# Nanobody designs against a Streptomyces beta-galactosidase C-terminal domain

Target sequence: MTGPYAGHRDVETAHRVTPDGTTLLFLLNHGARAAHLTAHAPAADLLTGKRVERGDALPLGPRSVAVLRLQ

Starting nanobody, numbered sequentially rather than by an antibody scheme: QVQLQESGGGLVQAGGSLRLSCAASGTLRNIYFMGWYRQAPGKEREFVATIKDDGSPYYADSVKGRFTISRDNAKNTVYLQMNSLKPEDTAVYYCAVFDFDFSNLRRLYLYWGQGTQVTVSS

Computed backbone of the complex, before any changes:
Amino acid sequence: MTGPYAGHRDVETAHRVTPDGTTLLFLLNHGARAAHLTAHAPAADLLTGKRVERGDALPLGPRSVAVLRLQ
Amino acid sequence: QVQLQESGGGLVQAGGSLRLSCAASGTLRNIYFMGWYRQAPGKEREFVATIKDDGSPYYADSVKGRFTISRDNAKNTVYLQMNSLKPEDTAVYYCAVFDFDFSNLRRLYLYWGQGTQVTVSS
């Protein structure tokens, strides 16, 4: 498992580049416990509107999803 | 295939109110989040409000206290009650639906509406 979030065994990551060049990072916590991630780049969560910067805490609840628009 | 139908936009004077609706239909699995983004001319599309399947709402700071989001899960419909409208709320408002496949595929699908114009005059 590779990538900046690879140390979280229950968290699946995927990304997609939209036609306008924006990168969406999908984080899916399959586990029963919250995952306490750290943002590796500036992003906005499309689900909640929360913005994060590199190094900010990025808590991801059990069986929950984040969709991060990078940059 | 998923279709989104927005309605409720229009022209209103500052201080007025509008109620937007967006009904989702088609091959939906689990509508995880529904909500609204907006785009003014020359600007990027910005987050306005979303609501999770459990009813938890999320708002941009610029609209908190003025806008209320709600959803009717039986009708797959999201509503945005917009009160105390300001000229800076003028934009095309886009419905967004985040449909999550909880099966073994575990995929999140994002659908956008075609947009409804909201114009707030002084």

All structures and binding changes described here were computed predictions, not measurements.

## Y32L+F98L

Here Y32L+F98L was examined, and predicted binding was about the same as for the starting nanobody, which remained the template. In CDR1, Leu32 kept the tyrosine's contact with target Val65 but lost Leu47. In CDR3, Phe98 had rested on target Leu46 and Leu47, whereas Leu98 touched Val67. Binder Phe33, Lys52 and Tyr58 gained contacts with that leucine pair, perhaps compensating.

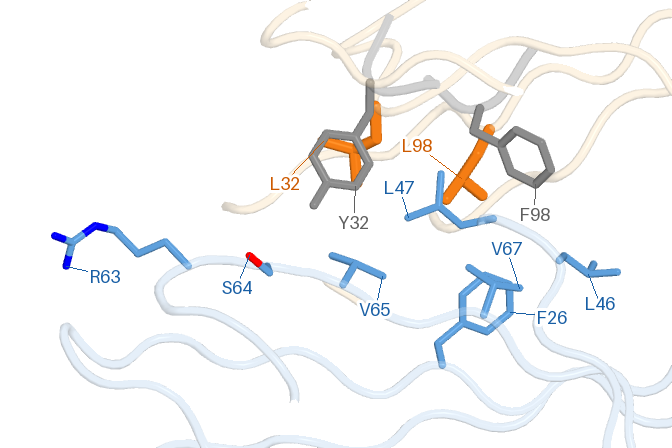
F98L and Y32L near target Leu46, Leu47, Val65 and Val67, with old side chains gray, new ones orange and target residues blue. Only one of the repeated predictions is pictured each time, with dashes for its possible hydrogen bonds; the text goes by what most predictions agree on, which may be fewer bonds.

## F98D+L110H

F98D+L110H amounted to a large downgrade in predicted binding, and no reliable pose emerged. Both edits put polar groups into CDR3 beside target Leu46, which Leu110 had only grazed. Asp98 seemed the likelier problem, since burying a carboxylate against leucines is costly.

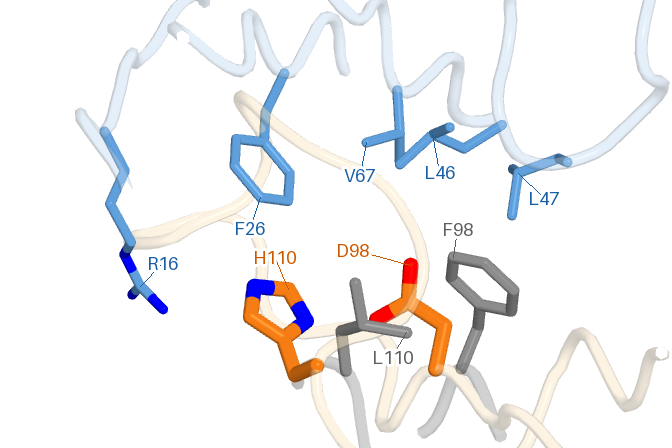
F98D and L110H overlaid on the template's pose, near target Phe26, Leu46 and Leu47.

## Y32V+L108V

Introduced into the binder, Y32V+L108V lowered predicted affinity. Val32 lost the tyrosine's hold on target Leu47 and Val65, probably for lack of reach. In CDR3, Val108 retained the leucine's contact with target Phe26, added Leu28 and made a backbone hydrogen bond to Arg16. The contacts thus pointed to position 32 as the cost.

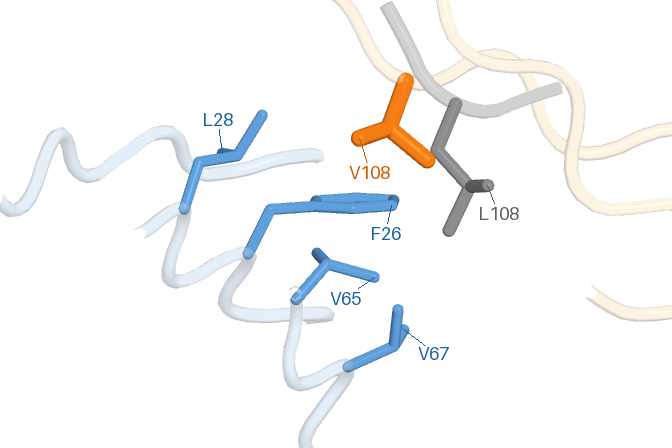
L108V near target Phe26 and Leu28.

## T50Y+F100Y

With T50Y+F100Y, predicted binding was greatly diminished and the pose became uncertain. Thr50 in CDR2 had touched target Leu47 and hydrogen-bonded to its backbone, a short-range fit that a tyrosine would struggle to copy. Tyr100 added a hydroxyl to a CDR3 ring that had lain on target Leu28 and Val65.

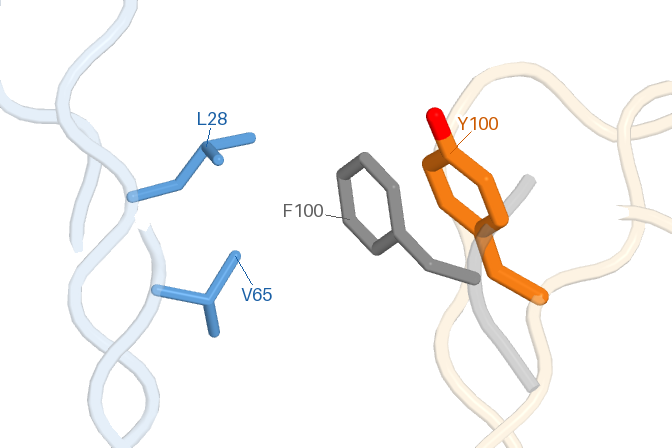
F100Y overlaid on the template's pose, near target Leu28 and Val65.

## F33L+F100Q+R106Q+L108Y

F33L+F100Q+R106Q+L108Y was a major step down in modelled binding, leaving no dependable pose. The edits removed the Phe33 ring from target Leu47, put an amide beside Leu28 and Val65, gave up the Arg106 salt bridge to Glu12 and added bulk beside Phe26. Any of these could have contributed.

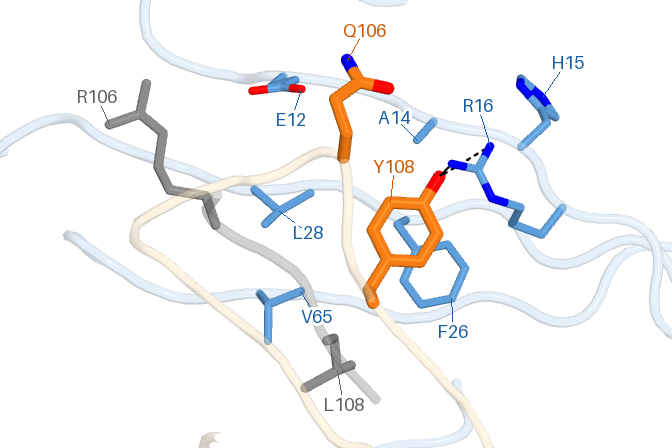
L108Y and R106Q near target Glu12, Arg16 and Phe26.

## F33L+T50R+R106K+L110Q

In the binder, F33L+T50R+R106K+L110Q severely compromised predicted affinity, and the complex could not be placed confidently. Lys106 preserved the charge that had paired with target Glu12, and Gln110 replaced a marginal contact. The likelier damage was at target Leu47, where one partner shrank and another became long and charged.

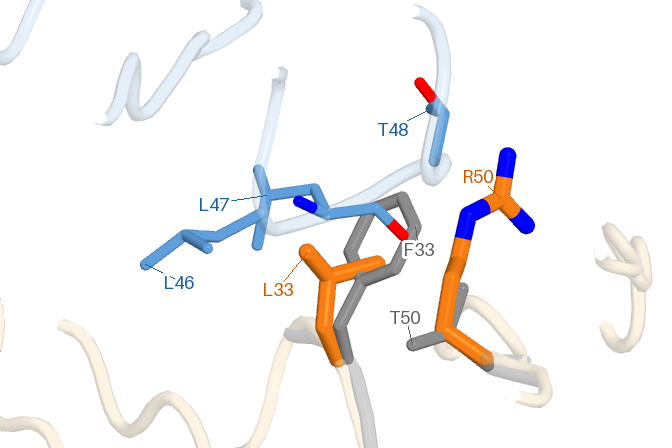
T50R and F33L overlaid on the template's pose, near target Leu46, Leu47 and Thr48.

## Y58G+F98I+F100I+R107K

When Y58G+F98I+F100I+R107K was examined, predicted binding fell steeply, without a trustworthy pose. Gly58 removed the CDR2 side chain that had covered target Thr48, while two branched isoleucines replaced flat rings on the hydrophobic surface. Losing three aromatic contacts probably mattered more than changing Arg107, which had no stable partner.

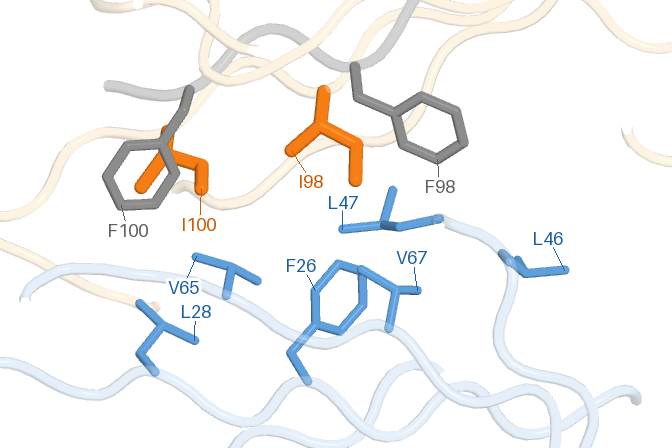
F98I and F100I near target Leu28, Leu46, Leu47 and Val65.

## F33L+L108F

F33L+L108F counted as a large downgrade in predicted binding and gave no settled pose. Both positions stayed hydrophobic, so shape was the probable issue. Leu33 may have covered target Leu47 less well, or Phe108 may have crowded target Phe26.

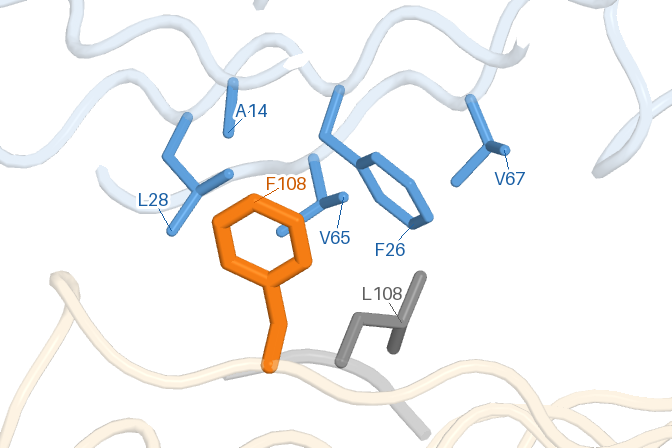
L108F near target Phe26, Leu28 and Val65.

## Y58K+F98V

Adding Y58K+F98V gave a much weaker predicted affinity and an unresolved pose. Lys58 offered target Thr48 a flexible, charged chain instead of a ring, close to the target's own Lys50. Val98 may also have been too short to replace phenylalanine against target Leu46 and Leu47.

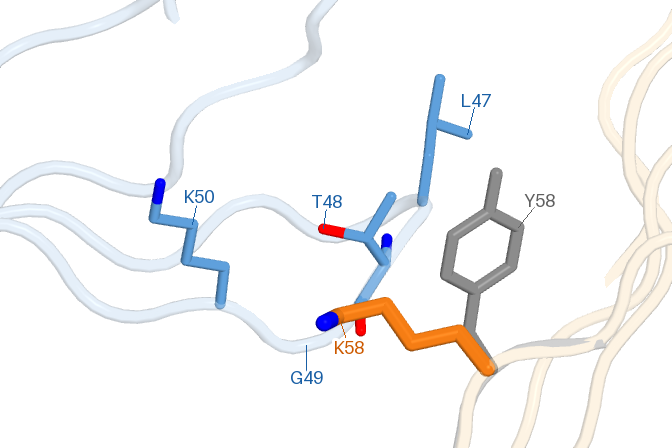
Y58K overlaid on the template's pose, near target Thr48, Gly49 and Lys50.

## F33L+Y58L

Here F33L+Y58L was examined. Predicted binding dropped sharply, and no credible pose was found. Leucines replaced the rings on target Leu47 and Thr48, suggesting that hydrophobicity alone was insufficient. Every design with F33L had fared badly, though it was never tested alone.

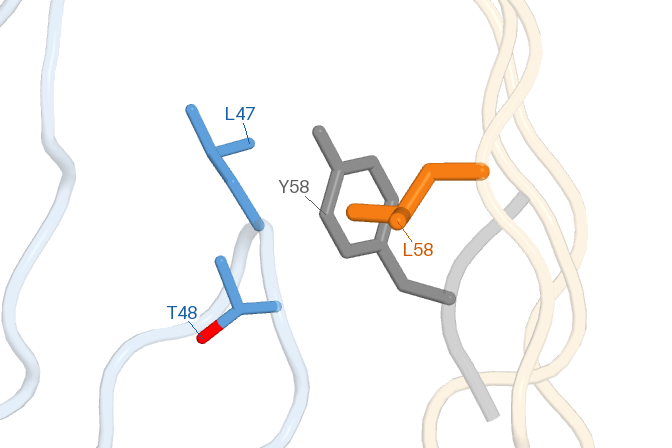
Y58L near target Leu47 and Thr48.

## F33I+F98Y+R106N+R107Q

F33I+F98Y+R106N+R107Q was a heavy setback for modelled binding, with the pose left in doubt. Ile33 removed a ring from target Leu47, and Tyr98 brought a hydroxyl toward Leu46 and Leu47. Two CDR3 charges also disappeared, including the partner of target Glu12, so the causes could not be separated.

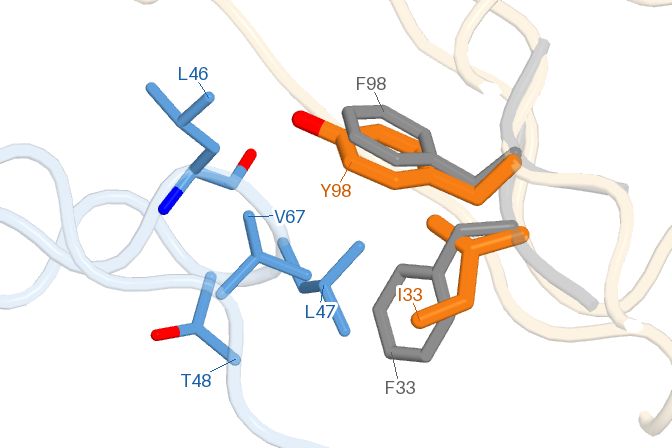
F98Y and F33I overlaid on the template's pose, near target Leu46, Leu47 and Val67.

## T50F+F98L

Once introduced, T50F+F98L greatly reduced predicted affinity and left no convincing pose. F98L had been tolerated alongside Y32L, so suspicion fell on Phe50. It was much bulkier than threonine and had no hydroxyl to offer the backbone of target Leu47.

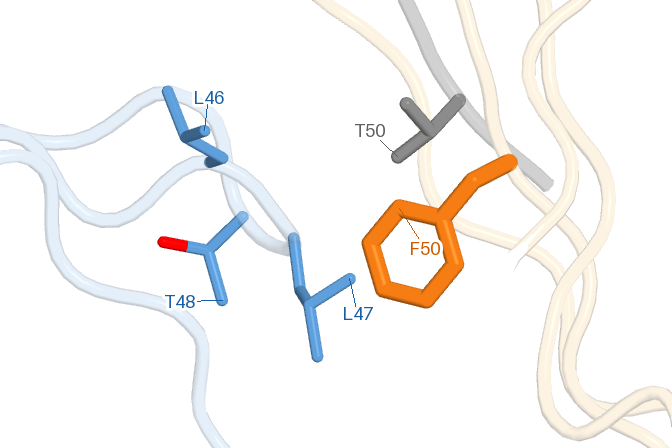
T50F overlaid on the template's pose, near target Leu46, Leu47 and Thr48.

## R107E+L108V

With R107E+L108V, predicted binding was enhanced, and this design became the template. Val108 again stayed on target Phe26 and made a backbone hydrogen bond to Arg16. Neither Arg107 nor Glu107 had a stable contact, although the negative charge may have suited the vicinity of target Arg16.

Elsewhere, binder Phe33 spread onto target Leu46 and Val67, and binder Lys52 reached Leu47. Binder Tyr32 left Leu47, while binder Phe98 left both leucines and lay on Phe26, Val65 and Val67.

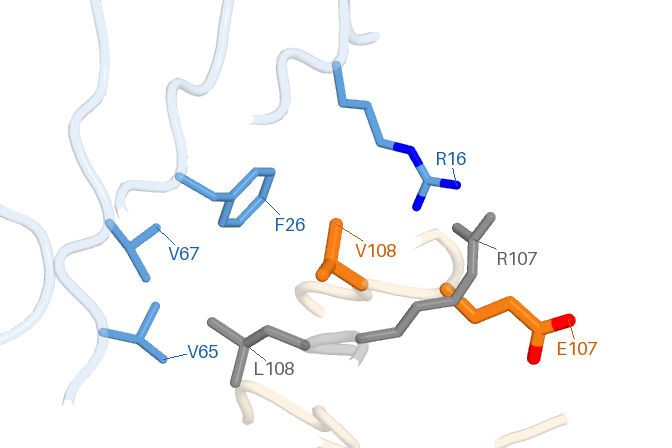
L108V and R107E near target Arg16 and Phe26.

## F33V+Y109K

F33V+Y109K was a large downgrade in predicted binding. Val33 held only target Leu47, where phenylalanine had also spanned Leu46 and Val67. In CDR3, Lys109 lost the tyrosine's contact with target Arg16. Binder Lys52 and Tyr58 also left Leu47, and Tyr32 lost a hydrogen bond to the target's Val65 backbone, consistent with wider loosening around a smaller residue 33.

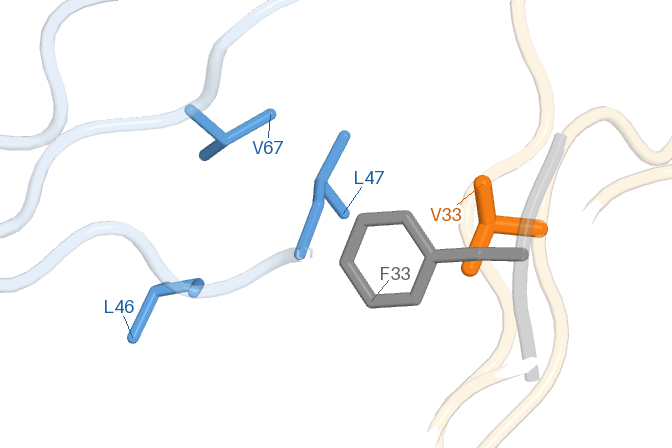
F33V near target Leu46, Leu47 and Val67.

## Y32H+F100Y

Introduced into the template, Y32H+F100Y roughly conserved predicted affinity and was not carried forward. His32 preserved the packing and backbone hydrogen bond at target Val65, though it lost Ser64. Tyr100 kept target Val65 but lost Leu28. This tolerance suggested that T50Y had been the main liability in T50Y+F100Y, albeit on a different template.

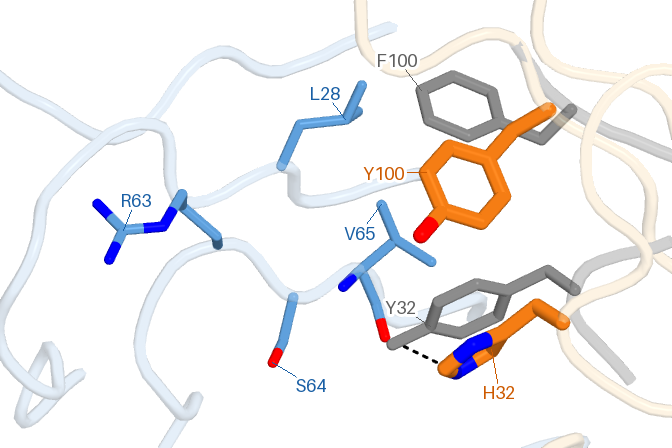
Y32H and F100Y near target Leu28, Ser64 and Val65.

## T50I+Y58R

When T50I+Y58R was examined, predicted binding was strongly diminished. Ile50 still touched target Leu47 but could not hydrogen-bond to its backbone. Arg58 supplied such a bond and stayed on target Thr48, yet lost the tyrosine's packing on Leu47. Binder Phe33 also slipped from target Leu46 and Val67 toward Val65. Moving the hydrogen bond to another residue apparently did not restore the fit.

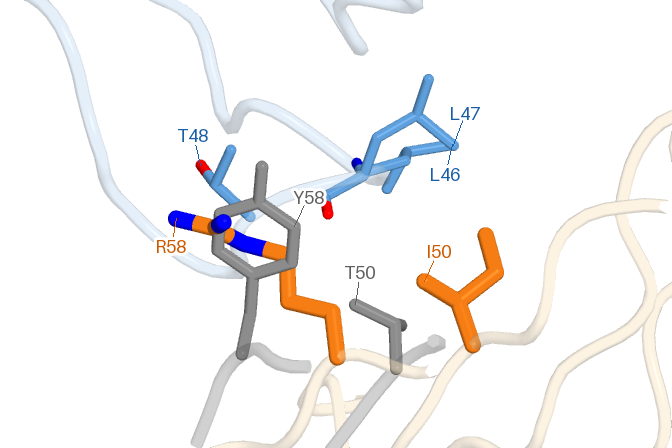
Y58R and T50I near target Leu46, Leu47 and Thr48.

## Y32F+F33R

Y32F+F33R represented a severe loss of predicted binding, with no reliable pose. Phe32 lacked the hydroxyl that had probably bonded to the target's Val65 backbone. Arg33 looked more disruptive, since it placed a charge among target Leu46, Leu47 and Val67.

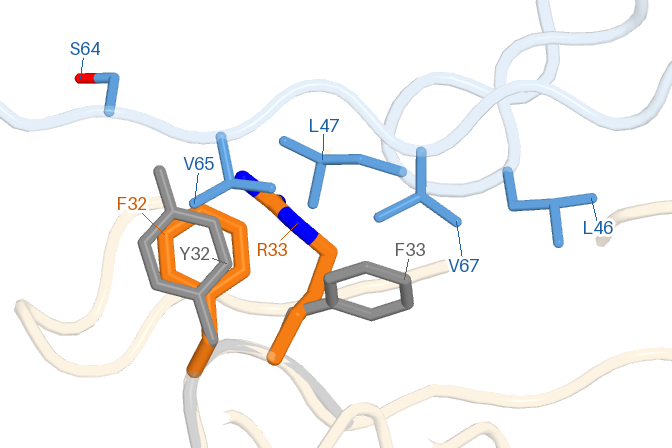
F33R and Y32F overlaid on the template's pose, near target Leu46, Leu47, Val65 and Val67.

## R29Y+F98L+D99E+Y109R

In the binder, R29Y+F98L+D99E+Y109R improved predicted affinity, and all four edits entered the template. Leu98 matched phenylalanine's contacts with target Phe26, Val65 and Val67. Binder positions 29 and 99 had no stable contacts before or after, and Arg109 lost the tyrosine's contact with target Arg16.

The gains lay nearby. Binder Glu107 formed a salt bridge with target Arg16, Phe102 reached Asn29, and Leu110 moved from Leu24 to Phe26, although Phe33 lost Val67 and Leu105 lost Leu28. CDR3 may have settled differently, but no single edit could be credited.

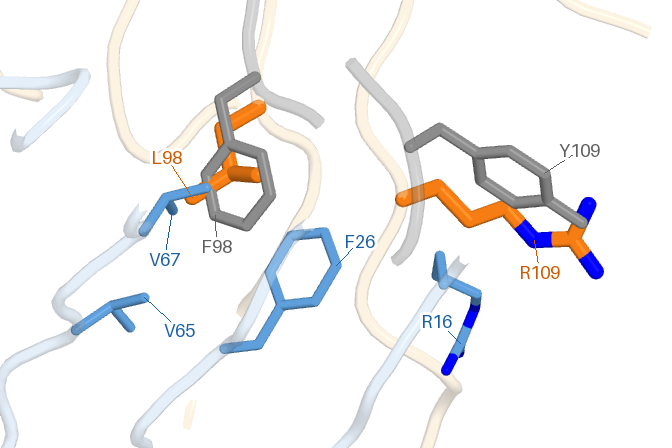
F98L and Y109R near target Arg16, Phe26, Val65 and Val67.

## D54S+L105P

Here D54S+L105P was examined. Predicted binding was enhanced, and the design became the template. Position 54 in CDR2 had no lasting contact with either side chain. Pro105 packed on target His30, where leucine had lacked a stable partner, and its rigid ring may have steadied CDR3. Binder Phe100 traded target Val65 for His30, Phe33 traded Leu46 for Val67, and Tyr32 left Ser64. The two edits were not tested separately.

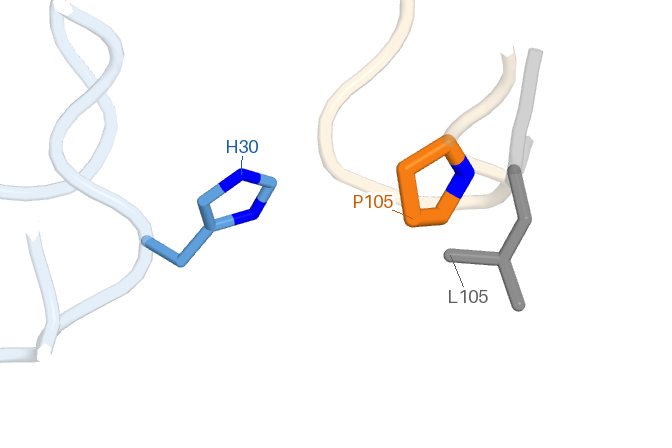
L105P near target His30.

## Final design and target preferences

The best design carried R29Y+D54S+F98L+D99E+L105P+R107E+L108V+Y109R. Its modelled interface was confident, and its predicted binding was far better than at the start.

Final sequence: QVQLQESGGGLVQAGGSLRLSCAASGTLYNIYFMGWYRQAPGKEREFVATIKDSGSPYYADSVKGRFTISRDNAKNTVYLQMNSLKPEDTAVYYCAVLEFDFSNPREVRLYWGQGTQVTVSS

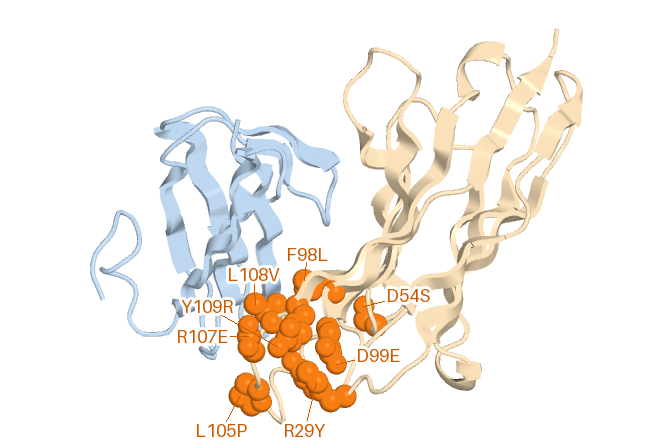
The final complex, with the target pale blue, the binder pale orange and side chains that differ from the start as orange spheres.

The predictions favored close, largely hydrophobic coverage of two neighboring target regions. At the target's Leu46–Gly49 segment, they favored aromatic binder residues at 33 and 58, and a small hydroxyl-bearing Thr50 bonded to the Leu47 backbone. Framework Tyr37, bonded to the target's Leu46 backbone, and Phe47, on Thr48 and Gly49, also contributed but were never varied.

Across target Phe26, Leu28, Val65 and Val67, the predictions favored leucine or phenylalanine at binder position 98, a ring at 100 and a compact aliphatic residue at 108, supported by Leu110. Binder position 32 reached target Val65 with tyrosine, histidine or leucine. Binder Phe102 spanned target Leu28–His30 and Arg63–Val65, with Pro105 also on His30. Glutamate at binder position 107 appeared compatible with target Arg16, though their salt bridge was not among the final contacts.

Although edits always came in combination, the predictions argued against replacing binder Phe33 or Tyr58, enlarging Thr50, putting large rings at 108, or burying charges in the hydrophobic surface.